Engineer: The target is a MoaF-like domain-containing protein. The site spans several of its strands and neighboring loops, and the design is a 69-residue helical minibinder.

Target sequence: MTAPLPGFAGHTYLFQVDNGAAFRNAYSADGTRLRWEGLGESAGQWDDVALHVAEVGPQLYFVSWTESSGLTVSHVMDLAKLTVRAFWTYEGEGGRVGELHTGTLEQVV

Starting binder: RPITRESIHAGFLELYEEARRLGLSAEELRRRMAAFAEEVAARATEEERERLGNYTELLIEVVIREYEQ

Folding the sequences together gives this model.
């Protein structure tokens, strides 16, 4: 462990996305993994993924992963403002689809 | 006193911390959170209710999942 841990390491957040989706995002203690779980209408959905993380400024992270479903997610997480910008890509009916979303995060406890 | 996402979160955090101190079951914590939510719903204005949407329910679920960890 030669680099400092990202600020989200070991914490659990409530994420709320501009399309109405909400998630419980629990980050591992070393900041390398995420277990996300859907809430509300997304209840029952989840994955446990390995993260690609780059600190791009103070409290500002570029965080990306791929899911078993083939969904790819990239976040710009701003822990100072408690905002996220998320780019989702997935296979749609007419080919690959990309969606840009905004959202908020707040630490649960 | 206004009802906001921040005030609801603060109230639930107090219940969570107290539950930890008293060693309560998750079921008992959920009951206390539900009672808090019911009191909030009874006092909320229409404008406050619209702003909150389903926030209170989402927060209960995520706090309980955290308590069960």
């Amino acid at each position: 462990m030669t680099a400092p841990l990202p600020g989200f390491a070991g914490h659990t957040y409530l994420f709320q996305v501009d399309n109405g989706a909400a998630f419980r995002n629990a980050y591992s203690a070393d900041g390398t993994r995420l277990r996300w779980e859907g809430l509300g209408e997304s209840a029952g959905q989840w994955d446990d993924v390995a993260l690609h993380v780059a600190e791009v400024g103070p409290q500002l992270y570029f965080v990306s992963w791929t899911e078993s479903s083939g969904l790819t997610v990239s976040h710009v997480m701003d822990l100072a403002k408690l905002t996220v910008r998320a780019f989702w890509t997935y296979e749609g009916e007419g080919g690959r689809v990309g969606e840009l979303h905004t959202g908020t995060l707040e630490q649960v406890v | 006193r206004p009802i906001t996402r921040e005030s609801i979160h603060a109230g639930f955090l107090e219940l969570y911390e107290e539950a930890r101190r008293l060693g309560l079951s998750a079921e008992e914590l959920r009951r206390r959170m539900a009672a808090f939510a019911e009191e909030v719903a009874a006092r909320a204005t229409e404008e406050e209710r619209e702003r909150l949407g389903n926030y209170t329910e989402l927060l209960i679920e995520v706090v309980i999942r955290e308590y069960e960890q």

Analyst: The structures and outcomes here are all computed predictions, untested by experiment. The binder meets the site with helices 1 and 4. Helix 1 reaches the target's Val108 and Val109 in a terminal loop, while helix 4 lies across strands bearing target Arg24, Glu37 and Glu106. Each candidate is compared with the baseline, the best design so far.

Engineer: Would Glu66→Asp, in helix 4, strengthen the binder's grip?

Analyst: No, it weakens the predicted grip. Glu66 forms a salt bridge with target Arg24 and a hydrogen bond with target Thr12. Aspartate keeps the bridge but loses the hydrogen bond, probably because it is one carbon shorter. Binder Leu13 also leaves target Val109, and new contacts elsewhere apparently don't compensate.

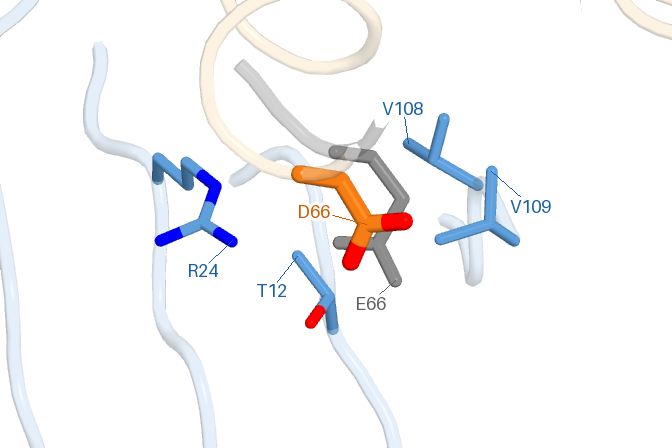
Glu66→Asp beside target Thr12, Arg24, Val108 and Val109, with the old side chain gray, the new one orange and target residues blue. Only one of the repeated predictions is pictured each time, with dashes for its possible hydrogen bonds; some don't hold up in repeat predictions, and the text doesn't count them.

Engineer: Should I prioritize Tyr16→Arg, in helix 1?

Analyst: No, predicted binding falls sharply. Tyr16 rests against target Val109, and with arginine the binder can't be placed reliably. A flexible, charged side chain may be a poor replacement for a ring covering that hydrophobic valine.

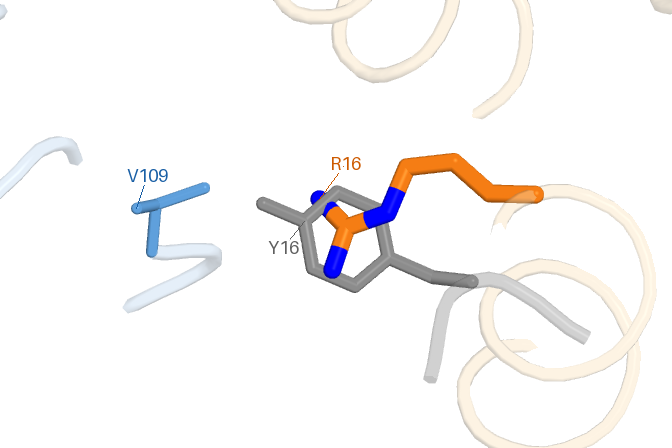
Tyr16→Arg beside target Val109.

Engineer: After Gln69→Met, at the binder's tail, how well does it bind?

Analyst: Probably about as well as before. Both side chains only graze target Arg24, so little changes at the interface, and the baseline stays.

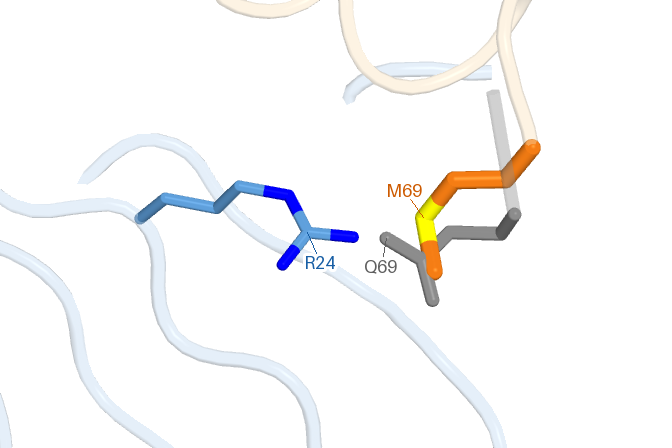
Gln69→Met beside target Arg24.

Engineer: If the baseline acquires Glu66→Pro, which way would binding move?

Analyst: Far downward, most likely, and no dependable pose emerges. Proline can't reproduce glutamate's bonds to target Thr12 and Arg24. It also lacks the backbone NH that a helix uses for hydrogen bonding, so it may distort helix 4.

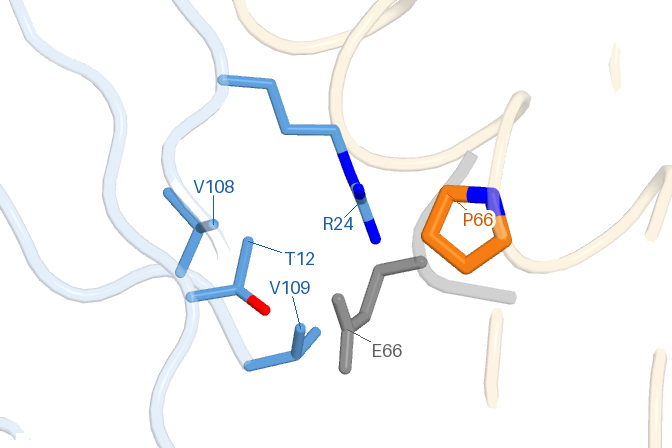
Glu66→Pro with target Thr12, Arg24, Val108 and Val109.

Engineer: Would Val62→Trp, in helix 4, compromise the hold?

Analyst: Yes, it is expected to. Val62 sits against target Arg24 and Val108. Tryptophan keeps both, extends to target residues including Thr12, Leu14 and Leu39, and hydrogen-bonds to the backbone of target Tyr13. Those gains don't explain the decline, though the large double ring might fit with some strain.

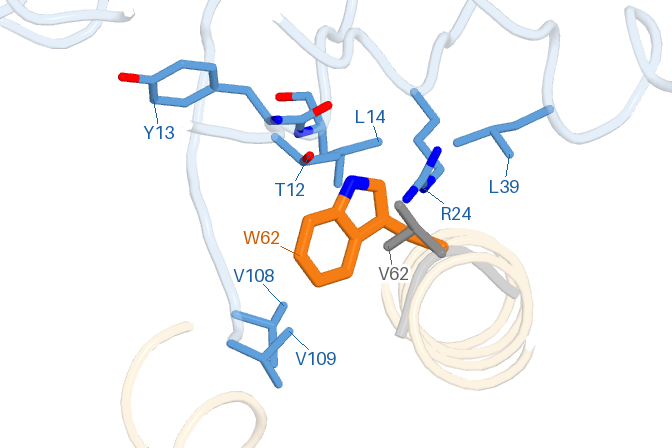
Val62→Trp among target Thr12, Tyr13, Leu14, Arg24, Leu39 and Val108.

Engineer: Would His9→Glu, Tyr55→Phe and Glu66→Leu together strengthen the grip?

Analyst: No, the modelled grip is far weaker, with no trustworthy placement. In the baseline, His9 in helix 1 hydrogen-bonds to the backbone of target Val108, Tyr55 in helix 4 to target Glu106, and Glu66 to target Thr12. All three bonding groups are replaced at once, so no single substitution can be blamed.

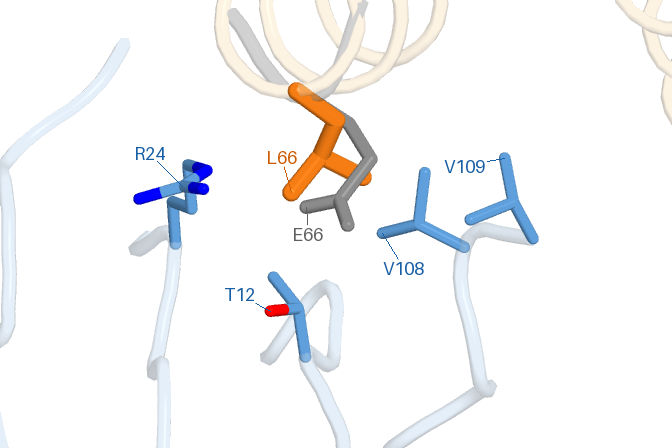
Glu66→Leu, laid onto the earlier design's pose, with target Thr12, Arg24, Val108 and Val109.

Engineer: Is His9→Tyr worth prioritizing?

Analyst: No, expected binding drops steeply. The binder's position becomes uncertain, so the new contacts are unknown. The longer tyrosine may not fit where histidine reaches the backbone of target Val108.

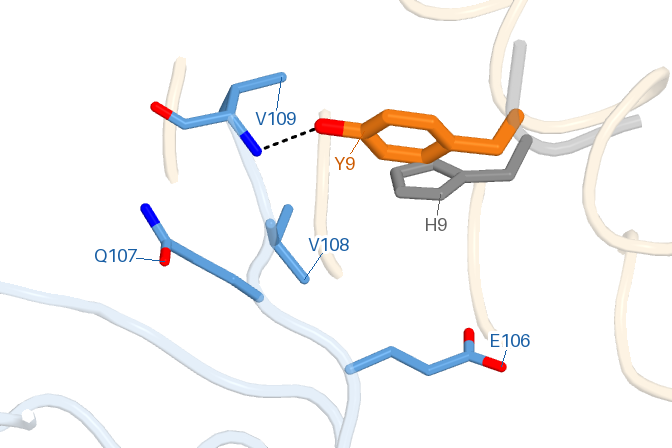
His9→Tyr near target Glu106, Gln107, Val108 and Val109.

Engineer: How well does it bind after His9→Arg?

Analyst: Probably less well than before. Arginine trades the backbone hydrogen bond at target Val108 for a salt bridge with target Glu106, and binder Leu13 loses touch with target Val109. The new charge pair seems not to repay the looser contact with that loop.

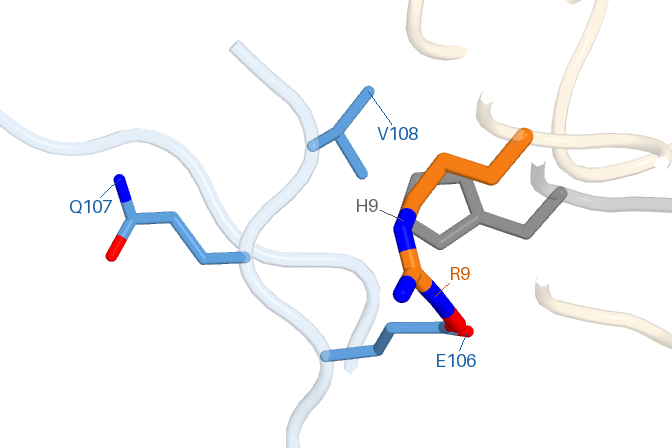
His9→Arg near target Glu106, Gln107 and Val108.

Engineer: Suppose the baseline takes Leu13→Arg, Tyr16→Phe and Glu61→Asp. Where does binding go?

Analyst: Downward, most likely. In helix 1, Arg13 and Phe16 still touch target Val109, and Arg13 adds a hydrogen bond to its backbone. However, binder His9 loses its bond to target Val108, and Asp61 in helix 4 gives up a faint contact with target Leu39. The individual effects can't be separated.

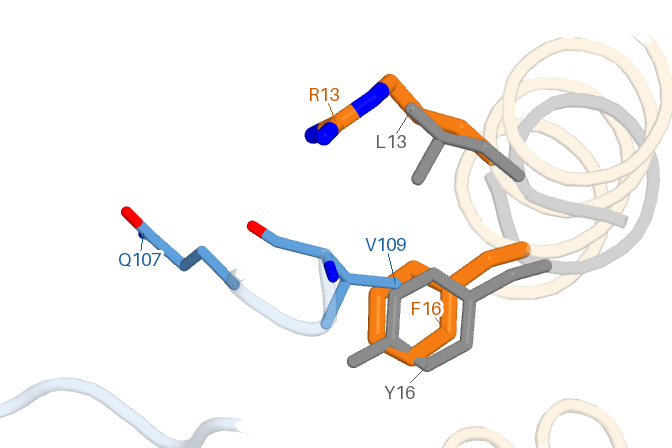
Leu13→Arg and Tyr16→Phe with target Gln107 and Val109.

Engineer: Would Arg65→Asp, in helix 4, compromise the hold?

Analyst: Unlikely; the predicted hold stays about the same. A salt bridge with target Glu37 gives way to neighboring negative charges, while contact with target Arg24 remains. Perhaps removing a positive charge beside that arginine offsets the loss. The baseline keeps Arg65.

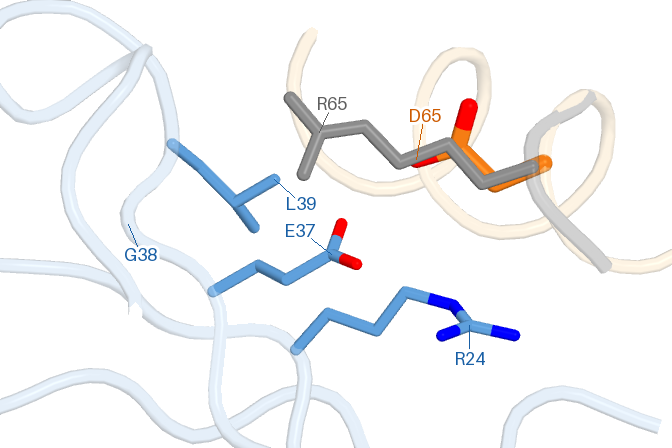
Arg65→Asp with target Arg24, Glu37, Gly38 and Leu39.

Engineer: Would Arg65→Tyr give a firmer grip?

Analyst: No, the computed grip weakens. Tyrosine still leans on target Arg24 but can't form the bridge to target Glu37, and binder Glu66 loses its own bridge to target Arg24. Since aspartate is tolerated at 65, that second loss may matter more.

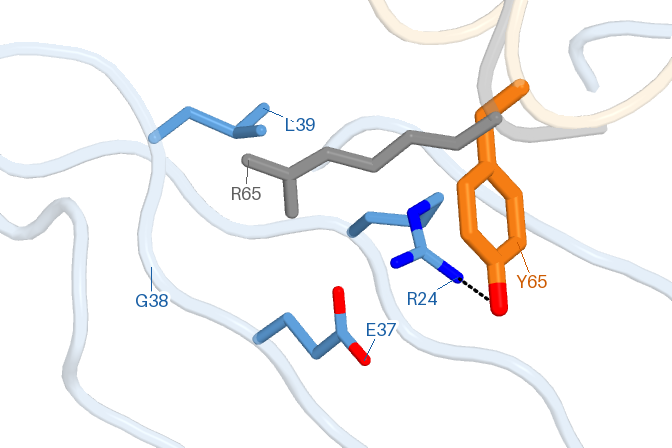
Arg65→Tyr with target Arg24, Glu37, Gly38 and Leu39.

Engineer: Should I prioritize a candidate with His9→Arg, Tyr55→Phe and Leu58→Ala?

Analyst: No, predicted binding falls. Arg9 bonds to the target backbone at Gln107 instead of Val108. Phe55 touches target Leu14, Gln16 and Glu106 but has no hydroxyl for hydrogen bonding. In helix 4, Ala58 touches target Leu14, giving up leucine's packing against target Ala22 and Leu39. Any of these could contribute.

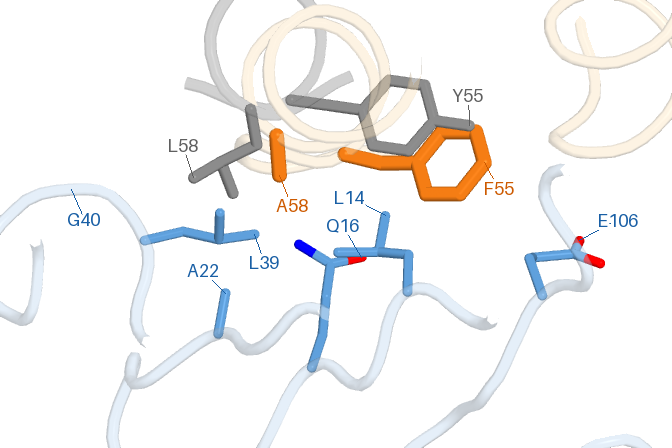
Leu58→Ala and Tyr55→Phe with target Leu14, Gln16, Ala22, Leu39 and Glu106.

Engineer: How does it bind after His9→Met, Tyr16→Thr and Glu61→Asn?

Analyst: Probably far less well, and no convincing complex is predicted. Methionine can't replace histidine's hydrogen bond to target Val108, and threonine offers target Val109 less surface than tyrosine. Glu61 only brushes target Leu39, so I suspect the helix 1 substitutions, but neither is isolated.

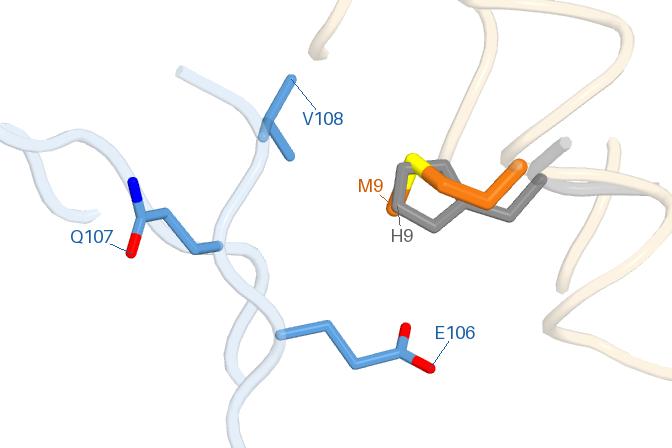
His9→Met near target Glu106, Gln107 and Val108.

Engineer: If the baseline acquires Val62→Phe, which direction would binding move?

Analyst: Upward, most likely, making this the new baseline. Phenylalanine keeps valine's contacts with target Arg24 and Val108 and adds target Thr12, Tyr13, Leu14 and Leu39. Binder His9 and Leu59 also settle against target Val108, although Glu66 loses its bond to target Thr12. Tryptophan reaches the same patch, so the smaller ring presumably fills it more comfortably.

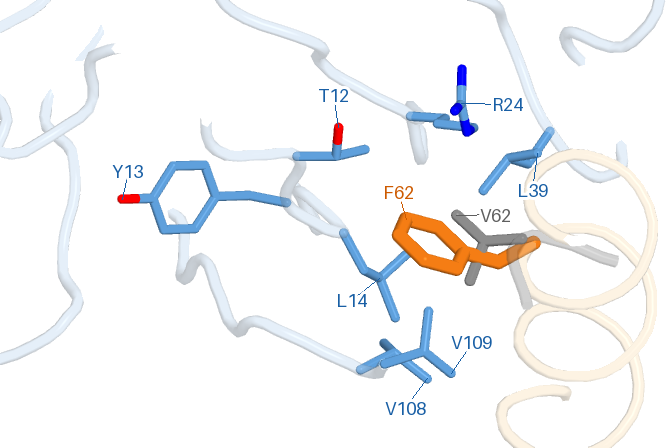
Val62→Phe among target Thr12, Tyr13, Leu14, Arg24, Leu39 and Val108.

Engineer: Would adding Gln69→Asp compromise the hold?

Analyst: Unlikely; the hold is predicted to tighten. Glutamine simply rests against target Arg24, whereas aspartate forms a salt bridge with it. Methionine makes little difference here, which suggests that charge is what helps, despite binder Glu61 and Arg65 losing contact with target Leu39. Asp69 joins Phe62 in the baseline.

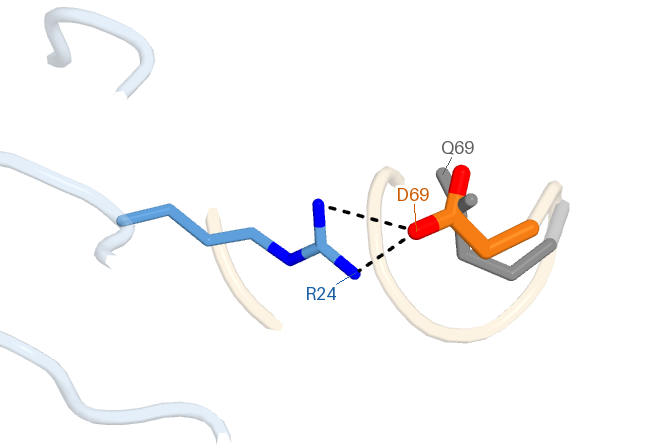
Gln69→Asp beside target Arg24.

Engineer: Would Arg65→Pro strengthen the grip?

Analyst: No, the modelled grip weakens greatly. Proline still touches target Arg24, but the bridge to target Glu37 goes, and binder Phe62 loses target Leu39. Aspartate also forfeits that bridge with little effect, so disturbance of helix 4 is the likelier cause.

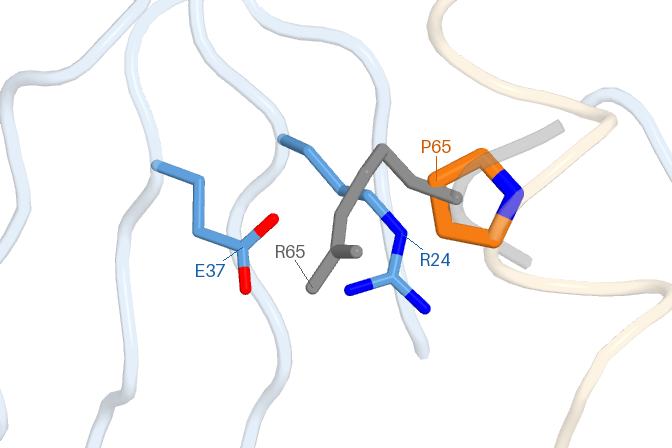
Arg65→Pro with target Arg24 and Glu37.

Engineer: Should Tyr55→His be a priority?

Analyst: No, expected binding falls a long way. Like tyrosine, histidine lies against target Glu106 and hydrogen-bonds to it, and some packing is gained elsewhere. The contacts don't account for this result.

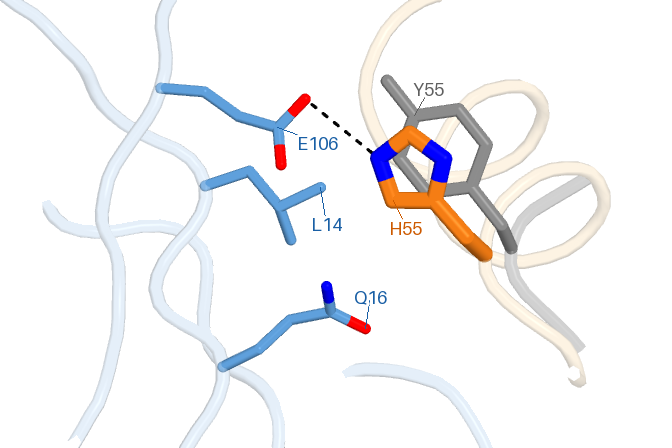
Tyr55→His with target Leu14, Gln16 and Glu106.

Engineer: After His9→Arg, Leu13→Arg and Arg31→Ala, how well does it bind?

Analyst: Probably better than before, and all three carry forward. Arg9 exchanges histidine's contacts with target Val108 for a salt bridge with target Glu106. Arg13 keeps leucine's packing on target Val109 and hydrogen-bonds to the backbone of both valines. Position 31, in helix 2, has no stable target contact either way. Each new arginine appears earlier in a poorer candidate, so they may complement each other, with Arg13 holding the loop that Arg9 releases. But Ala31 and the changed baseline could also matter.

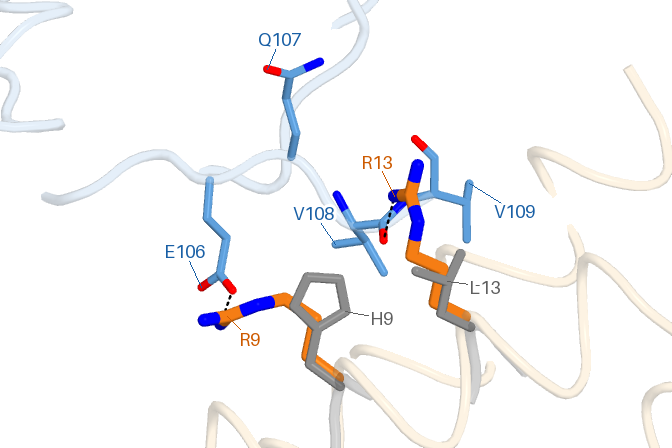
His9→Arg and Leu13→Arg with target Glu106, Gln107, Val108 and Val109.

Engineer: Which design is best overall?

Analyst: The one carrying His9→Arg, Leu13→Arg, Arg31→Ala, Val62→Phe and Gln69→Asp. It is predicted to bind far better than the starting design, with a confidently modelled interface.

Final binder: RPITRESIRAGFRELYEEARRLGLSAEELRARMAAFAEEVAARATEEERERLGNYTELLIEFVIREYED

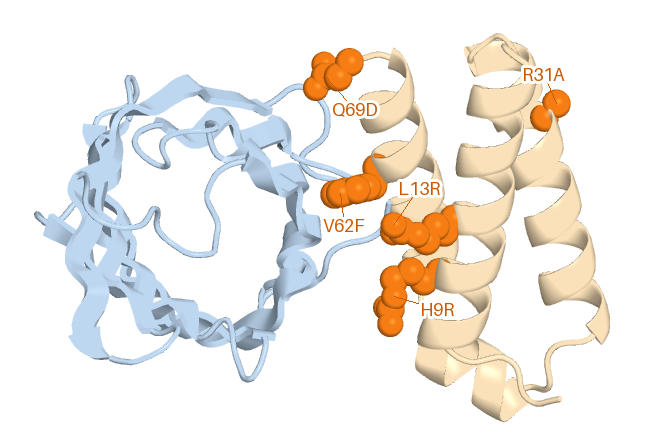
The whole final complex, with the target pale blue, the binder pale orange and side chains that differ from the start as orange spheres.

Engineer: So what does this target want from a binder?

Analyst: On helix 4, the predictions favor phenylalanine at 62, against target Leu14, Leu39 and Val108, with the binder's Leu58 and Leu59 packing alongside. They favor glutamate at 66 and aspartate at 69 to pair with target Arg24, and tyrosine at 55 facing target Glu106. Position 65 accepts either arginine or aspartate.

On helix 1, they favor keeping Tyr16 against target Val109 and supplying hydrogen bonds to that loop's backbone. The best design does so with arginine at 13, accompanied by arginine at 9 bridging to target Glu106.

They argue against proline at 65 or 66, a shorter acid at 66, tyrosine at 9 or 65, arginine at 16, histidine at 55, and arginine at 9 on its own. They also disfavor tryptophan at 62, where touching more of the target does not bring better predicted binding.